# Side-chain changes in a minibinder for a fungal MPN domain

The binder covers a surface of helices, strands and loops on its target, a fungal MPN domain-containing protein, where hydrophobic side chains lie among polar and charged ones.

Target sequence: MRLPHVLQEQFLSLARPNTLKNIETCGILAGNLKNNVLTITTLILPKQTGTSDTCSTENEEDLFEFQNKHDLLTFGWIHTHPTQSCFLSSVDLHTHCSYQLMLPEAIAIVCSPSQTPNFGIFRLTDPPGLDIISTCRAERAFHTHPDKPIYTDASDTGFIEMINFDVNVVDLR

Starting binder, 63 residues: SGEERIERAYERLLEAAPNDSEREIRRIVYQLYQLAKVANPDLSEDEADDIYDEYYDELMRRR

This is the structural model for those sequences.
């Protein structure tokens, strides 16, 4: 999967007003599949409601209409942890599970501007993480999962190539 | 390989079946619809809409 170098900087700039208020921002990583190569070309900021530790998309019909008109596939998502460290919470794991079931290459990017490390690219392990999360029936948003490696750094898999492209930003907020 | 991606995704989503909310299922079906268009660019608008409805109905039935 090809990922623009400038994505982190661009997203953090767009998220800055919410980050200063300790509010999460989320975005959709979109692009194209050409010659069996997945390229992230577009960062979409959907209408959303954030808290200090969650972010929820709204008016998903506008998101879908835009992606359909421009033939954009969804390759993952990106969000900020304004004050928290760089990790996937139980809520984040359940969110990412749907992306990764649809596309094995799907990634979750976390930006933690006040922490070190300040950036991470993650995926669920397959196995066992994807199976554990997809069958998890916990009723609470924040809950515990089995003590197994549920997710991992996606950059260590060698399938992410950083590219020197501009990212197209689509702000639907 | 776009058809293989669609078939694999659909099978996994059916197996993972569904405490998913209607919003989550709409999101899933929309991605499958986009992959179908990439795999078969000659689809008419009506054929694409039928594919969307078929995926949506099956996943909603599995809830």
């Amino acid at each position: 999967m090809r990922l623009p170098h400038v994505l982190q900087e661009q997203f953090l700039s767009l998220a800055r007003p919410n980050t200063l208020k300790n509010i999460e921002t989320c975005g959709i990583l979109a692009g194209n599949l050409k010659n069996n190569v997945l390229t992230i070309t577009t960062l979409i900021l959907p209408k959303q409601t954030g808290t200090s530790d969650t972010c929820s998309t709204e008016n998903e019909e506008d998101l879908f209409e835009f992606q359909n008109k421009h033939d954009l596939l969804t390759f993952g998502w990106i969000h900020t942890h304004p004050t928290q460290s760089c990790f996937l919470s139980s809520v984040d794991l359940h969110t990412h599970c749907s992306y990764q079931l649809m596309l094995p290459e799907a990634i979750a990017i976390v930006c933690s501007p006040s922490q070190t490390p300040n950036f991470g690219i993650f995926r669920l392990t397959d196995p066992p993480g994807l199976d554990i999360i997809s069958t998890c029936r916990a009723e609470r948003a924040f809950h515990t999962h089995p003590d197994k490696p549920i997710y991992t750094d996606a950059s260590d898999t060698g399938f992410i190539e950083m590219i020197n492209f501009d990212v197209n930003v689509v702000d639907l907020r | 390989s776009g058809e293989e991606r669609i078939e694999r995704a659909y099978e996994r989503l059916l197996e993972a079946a569904p405490n998913d909310s209607e919003r989550e299922i709409r999101r899933i079906v929309y991605q499958l619809y986009q992959l179908a268009k990439v795999a078969n660019p000659d689809l008419s608008e009506d054929e694409a809409d039928d594919i969307y409805d078929e995926y949506y109905d099956e996943l909603m039935r599995r809830r």

All structures and outcomes here come from computed predictions rather than measurements. Each mutant carries one change in the binder and is compared with the parent sequence, the best design so far.

## Mutant 1

Problem: Binder Y30, in helix 2, rests against target F64. Would Y to F at position 30 likely compromise the binder's hold?

Solution: Unlikely; the predicted hold stays about the same, and the parent sequence stands. F30 contacts target F64, Q67 and N68, while binder Y33 gains a hydrogen bond to N68. These additions bring no clear benefit.

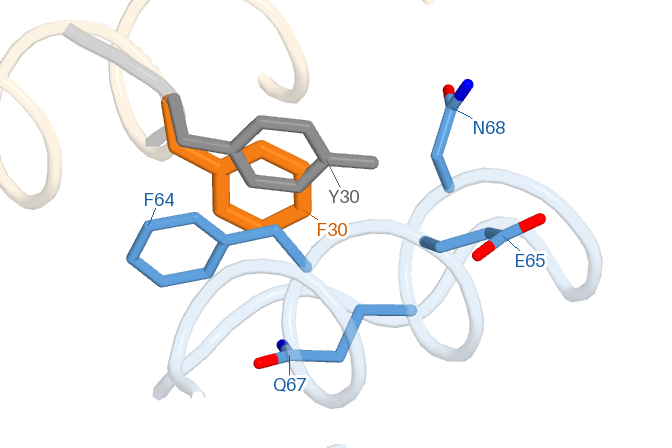
Y to F at position 30, with the old side chain gray, the new one orange, and target F64, E65, Q67 and N68 blue. In every panel, a dashed line is a polar contact in that particular model; only those that persist from model to model count as bonds in the text.

## Mutant 2

Problem: Binder R27, in helix 2, forms a salt bridge with target E60 and lies against F64. You are deciding whether to order the mutant with R to Y at position 27. Does it bind the target better or worse than the parent sequence?

Solution: Worse; predicted binding drops, so R27 stays. The mutant's placement is too uncertain to describe contacts, but losing the charge that pairs with E60 is a plausible cause.

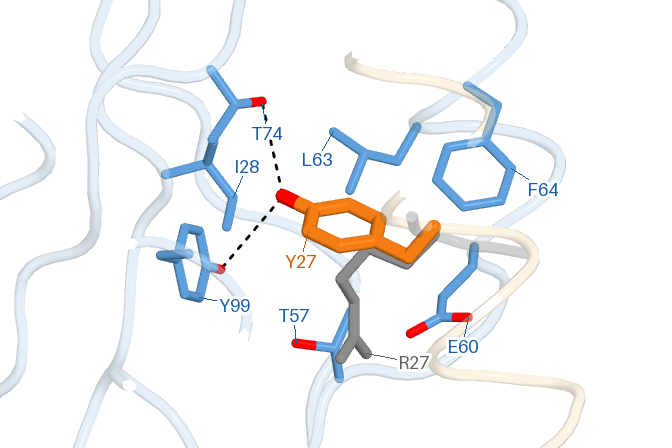
R to Y at position 27, with target residues including E60, F64 and Y99.

## Mutant 3

Problem: Binder Y33, in helix 2, only grazes target N68. Tighter or looser binding after Y to R at position 33?

Solution: Tighter, by prediction, and R33 enters the parent sequence. It hydrogen-bonds to N68, probably because a long, flexible donor reaches that amide easily. Elsewhere, binder N19 gains a hydrogen bond to the backbone of target S134.

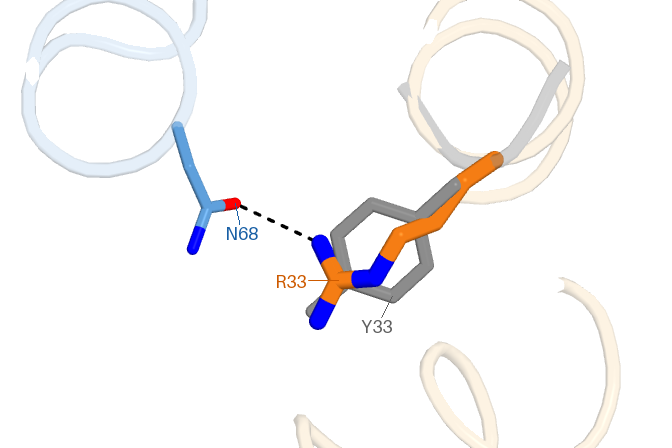
Y to R at position 33, with target N68.

## Mutant 4

Problem: Binder R5, in helix 1, touches target L33, hydrogen-bonds to N36 and forms a salt bridge with E105. Would R to M at position 5 likely compromise the hold?

Solution: Yes, the predicted hold is far weaker, and R5 stays. Methionine contacts target L33 and L103 but makes neither polar interaction. Hydrophobic contact apparently cannot replace them.

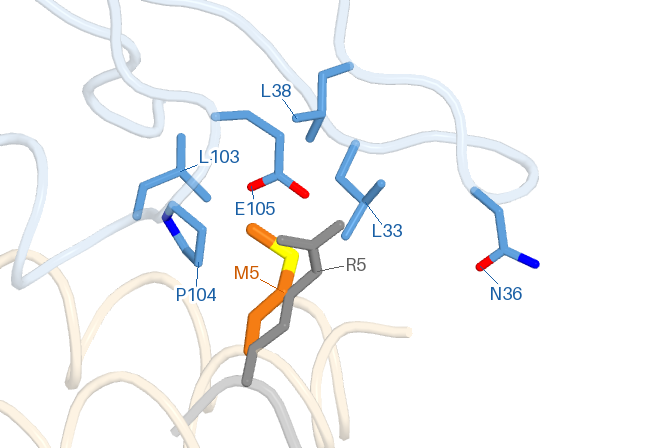
R to M at position 5, with target residues including L33, N36, L103 and E105.

## Mutant 5

Problem: Binder R23, in helix 2, hydrogen-bonds to the backbone and side chain of target T57 and pairs with the charge of E60. Does the mutant with R to L at position 23 bind better or worse than the parent sequence?

Solution: Worse; computed binding falls, so R23 remains. Leucine merely leans on E60, and its lack of charge and hydrogen-bonding groups likely explains the loss.

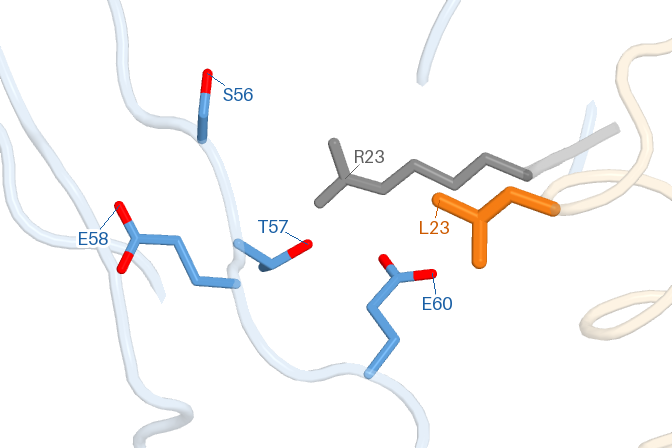
R to L at position 23, with target S56, T57, E58 and E60.

## Mutant 6

Problem: With R33 now in the binder, its Y30 lies against target F64 and N68 and hydrogen-bonds to their backbones. Tighter or looser after Y to F at position 30?

Solution: Tighter in the model, and F30 is carried forward. The ring gives up those hydrogen bonds and contacts target F64, Q67 and N68. The same change is neutral alongside binder Y33, suggesting that its value depends on the neighbor that shares N68.

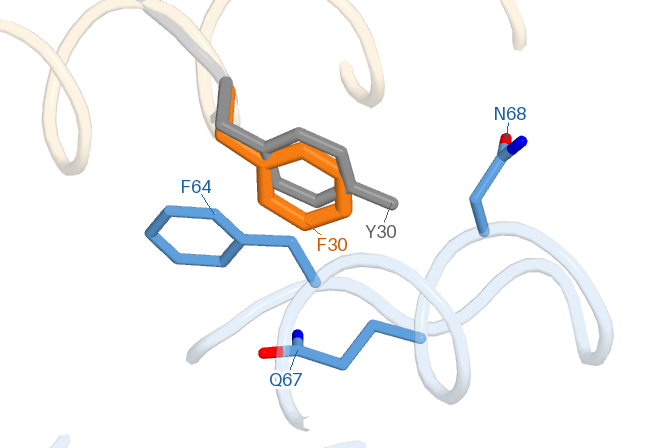
Y to F at position 30, with target F64, Q67 and N68.

## Mutant 7

Problem: Binder R27 now touches target F64 and Y99 while keeping its salt bridge to E60. Would R to Y at position 27 likely compromise the hold in this setting?

Solution: Yes, the hold is predicted to weaken, and R27 stays. Tyrosine hydrogen-bonds to target T57 and contacts E60, L63 and F64, which seemingly does not repay the lost charge pair.

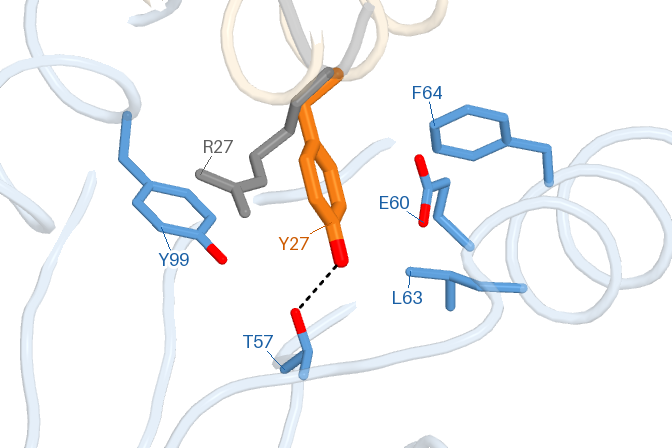
R to Y at position 27, with target T57, E60, L63, F64 and Y99.

## Mutant 8

Problem: Binder R33 hydrogen-bonds to target N68. You are considering ordering the mutant with R to N at position 33. Does it bind the target better or worse?

Solution: Far worse; predicted binding drops sharply, so R33 is kept. Asparagine makes no lasting target contact, and binder R12, L13 and N19 also lose contacts. Although it can donate hydrogen bonds, it is probably too short to reach N68.

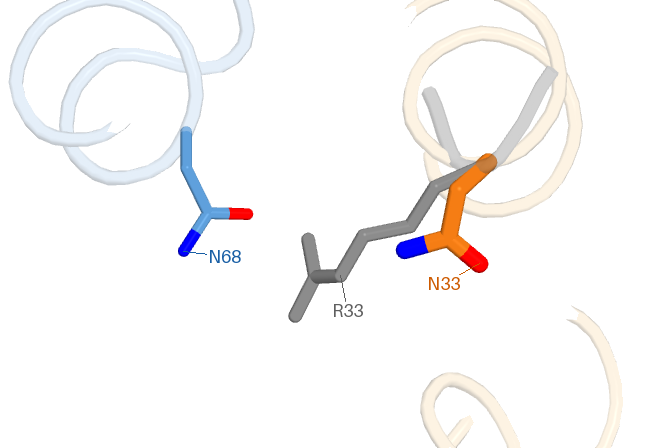
R to N at position 33, with target N68.

## Mutant 9

Problem: Binder P18, in helix 1, has no consistent contact with the target. Tighter or looser after P to K at position 18?

Solution: Looser, as computed, and P18 remains. Lysine just brushes target R137. The contacts explain little, though charge repulsion or a shift in local backbone shape could contribute.

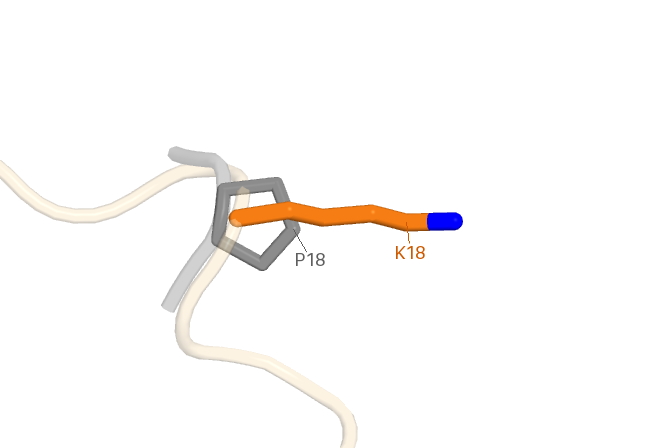
P to K at position 18, with no target residue near enough to draw.

## Mutant 10

Problem: Binder E45 reaches from helix 3 to hydrogen-bond with target N68. Would E to L at position 45 likely compromise the hold?

Solution: Yes, severely in the prediction, so E45 stays. Leucine only skims target N68 and D71, and contacts rearrange elsewhere, with binder A9 leaving target M102. The glutamate may help seat the binder against this polar patch.

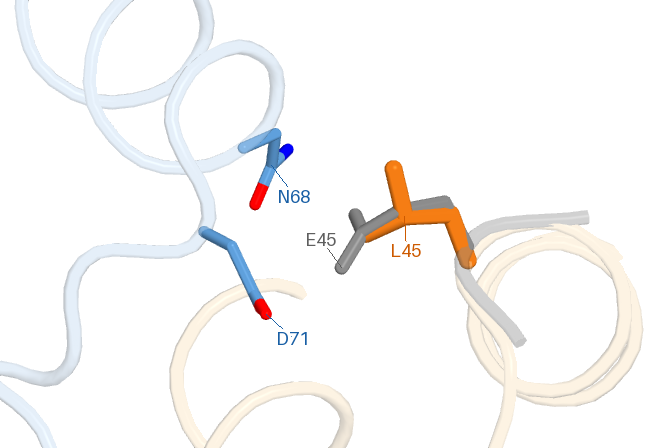
E to L at position 45, with the old binder overlaid on the new pose beside target N68 and D71.

## Mutant 11

Problem: Binder Q34, in helix 2, lightly touches target Q67, N68, D71, L72 and L73. Suppose you are weighing an order for Q to R at position 34: does it bind better or worse?

Solution: Much worse by prediction, and Q34 is retained. Arginine gains a hydrogen bond to N68 and a salt bridge with D71, but binder R12, L13 and N19 lose contacts. Accommodating the larger side chain may pull helix 1 out of position.

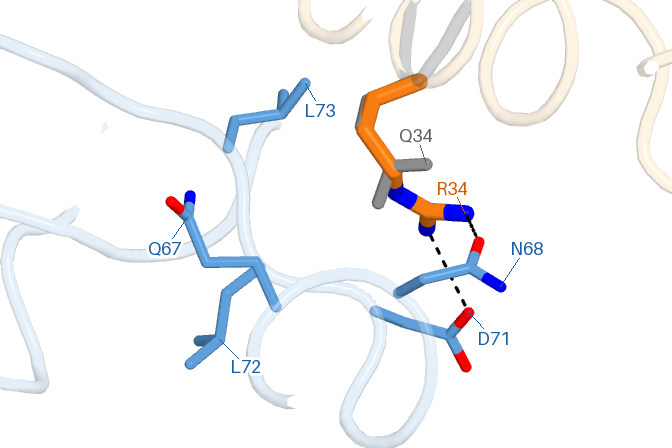
Q to R at position 34, with target Q67, N68, D71, L72 and L73.

## Mutant 12

Problem: Binder I28, in helix 2, sits against target S98 and M102. Tighter or looser after I to R at position 28?

Solution: Looser in the model, so I28 stays. Arginine keeps both contacts and adds a hydrogen bond to S98. Placing a charge against hydrophobic M102 probably costs more than that bond returns.

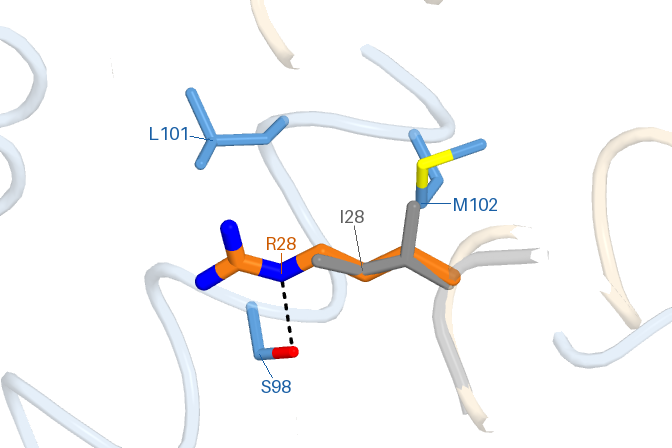
I to R at position 28, with target S98, L101 and M102.

## Mutant 13

Problem: Binder F30 contacts target F64, Q67 and N68. Would F to W at position 30 likely compromise the hold?

Solution: Yes, a weaker hold is expected, and F30 remains. Tryptophan keeps F64 and N68 but loses Q67, while binder L13, R23 and V38 shed contacts. The bulkier ring may fit this patch less well.

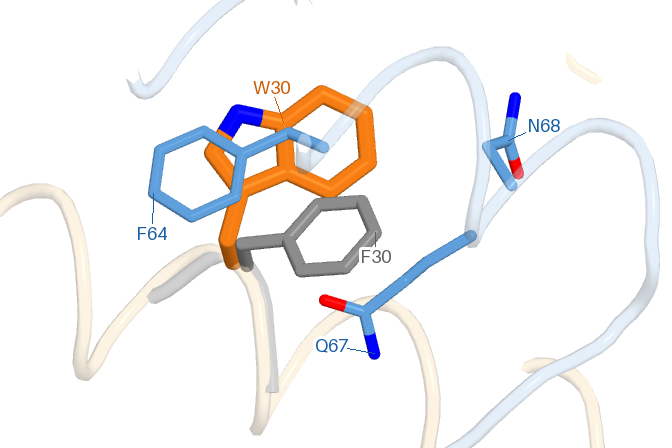
F to W at position 30, with target F64, Q67 and N68.

## Mutant 14

Problem: Binder D20, in the loop between helices 1 and 2, makes glancing contact with target S98. Does the mutant with D to L at position 20 bind better or worse than the parent sequence?

Solution: Better; predicted binding improves, and L20 joins the parent sequence. Leucine itself only grazes target L101, but binder A16 now meets L101 and binder N19 meets target T135. Removing a charge near a hydrophobic surface may let this region settle closer.

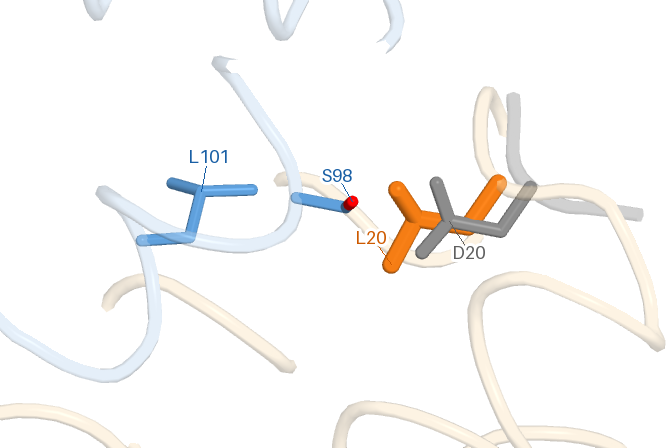
D to L at position 20, with target S98 and L101.

## Mutant 15

Problem: Binder A9, in helix 1, touches target M102. Tighter or looser after A to I at position 9?

Solution: Tighter, as modelled, and I9 is carried forward. It reaches target P104 as well as M102, likely filling hydrophobic space that alanine leaves open. The gain comes even though binder R5 loses its hydrogen bond to target N36.

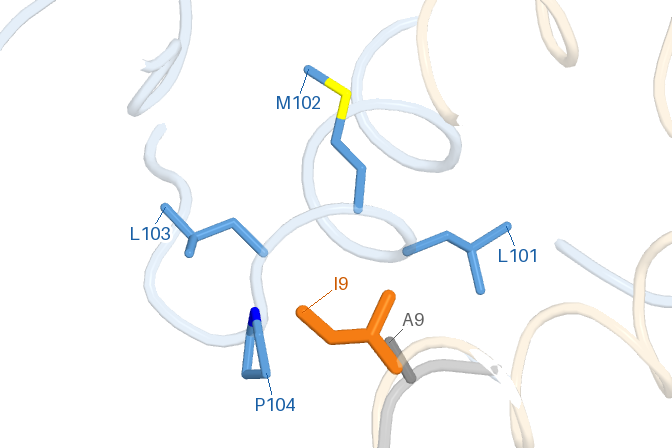
A to I at position 9, with target L101, M102, L103 and P104.

## Mutant 16

Problem: Binder E15, in helix 1, lies near target D131, which is also negative. Would E to D at position 15 likely compromise the hold?

Solution: Unlikely; the computed hold is about the same, so E15 stays. Aspartate has no persistent target contact, and binder R26 gains a salt bridge with target E61. The nearby like charges apparently cost little.

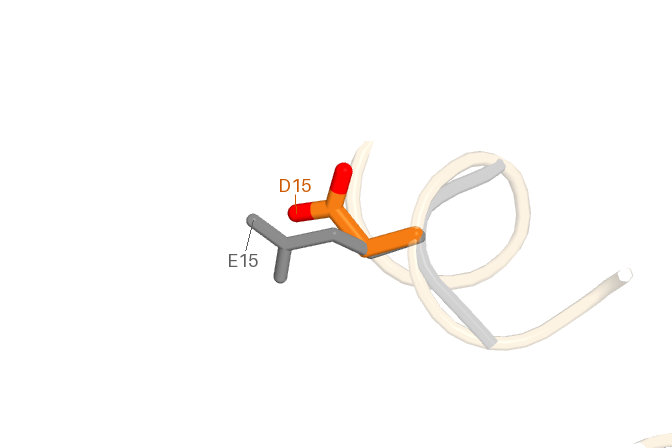
E to D at position 15, with no target residue near enough to draw.

## Mutant 17

Problem: Binder R26, in helix 2, scarcely reaches target F64. You are deciding whether to order the mutant with R to K at position 26. Does it bind the target better or worse than the parent sequence?

Solution: Neither; predicted binding is about the same, and R26 is kept. Lysine brushes target E61 and F64. This peripheral position seems to accept either positive side chain.

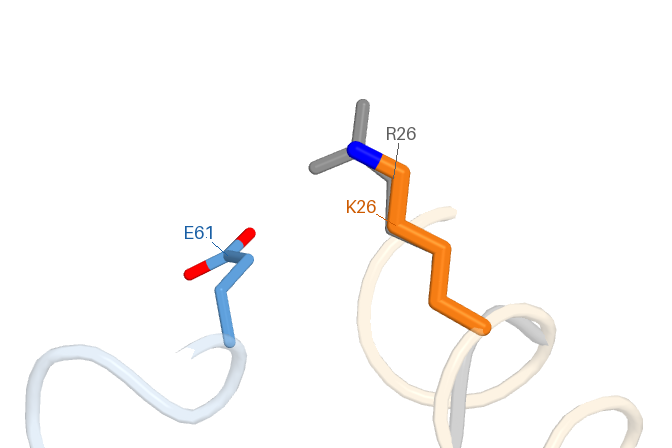
R to K at position 26, with target E61.

## The resulting design

The best design is mutant 15, which combines A to I at position 9, D to L at position 20, Y to F at position 30 and Y to R at position 33. It is predicted to bind far better than the starting binder, and its interface is modelled with confidence.

Final sequence: SGEERIERIYERLLEAAPNLSEREIRRIVFQLRQLAKVANPDLSEDEADDIYDEYYDELMRRR

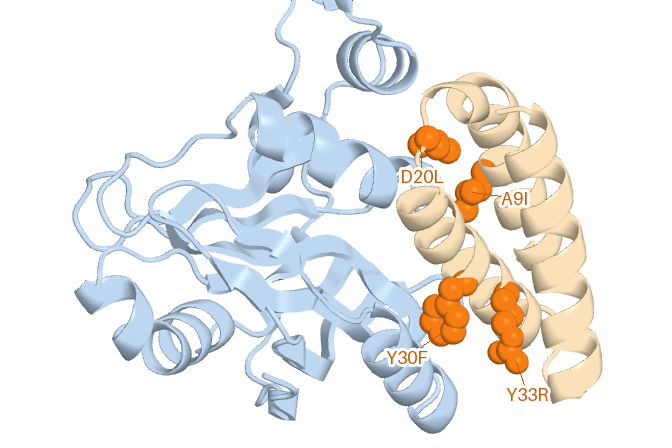
The final complex, with the target pale blue, the binder pale orange, and side chains that differ from the start as orange spheres.

## What this target wants

The predictions favor an interface carried by helix 2 and supported by helix 1. Binder arginines at positions 23 and 27 pair with target E60, and one at position 5 pairs with target E105. Target N68 suits polar partners with enough reach, namely binder R33 and E45.

Hydrophobic side chains do well at binder positions 9 and 28, where isoleucines meet target M102, and at position 20, where leucine lies near target L101. With binder R33 present, phenylalanine is the best ring tried at position 30, against target F64.

The predictions argue against removing those charge pairs, shortening position 33, making position 45 hydrophobic, enlarging the ring at position 30 or replacing binder P18 with lysine. They also disfavor arginine at positions 28 and 34, where new polar bonds come with a poorer interface overall.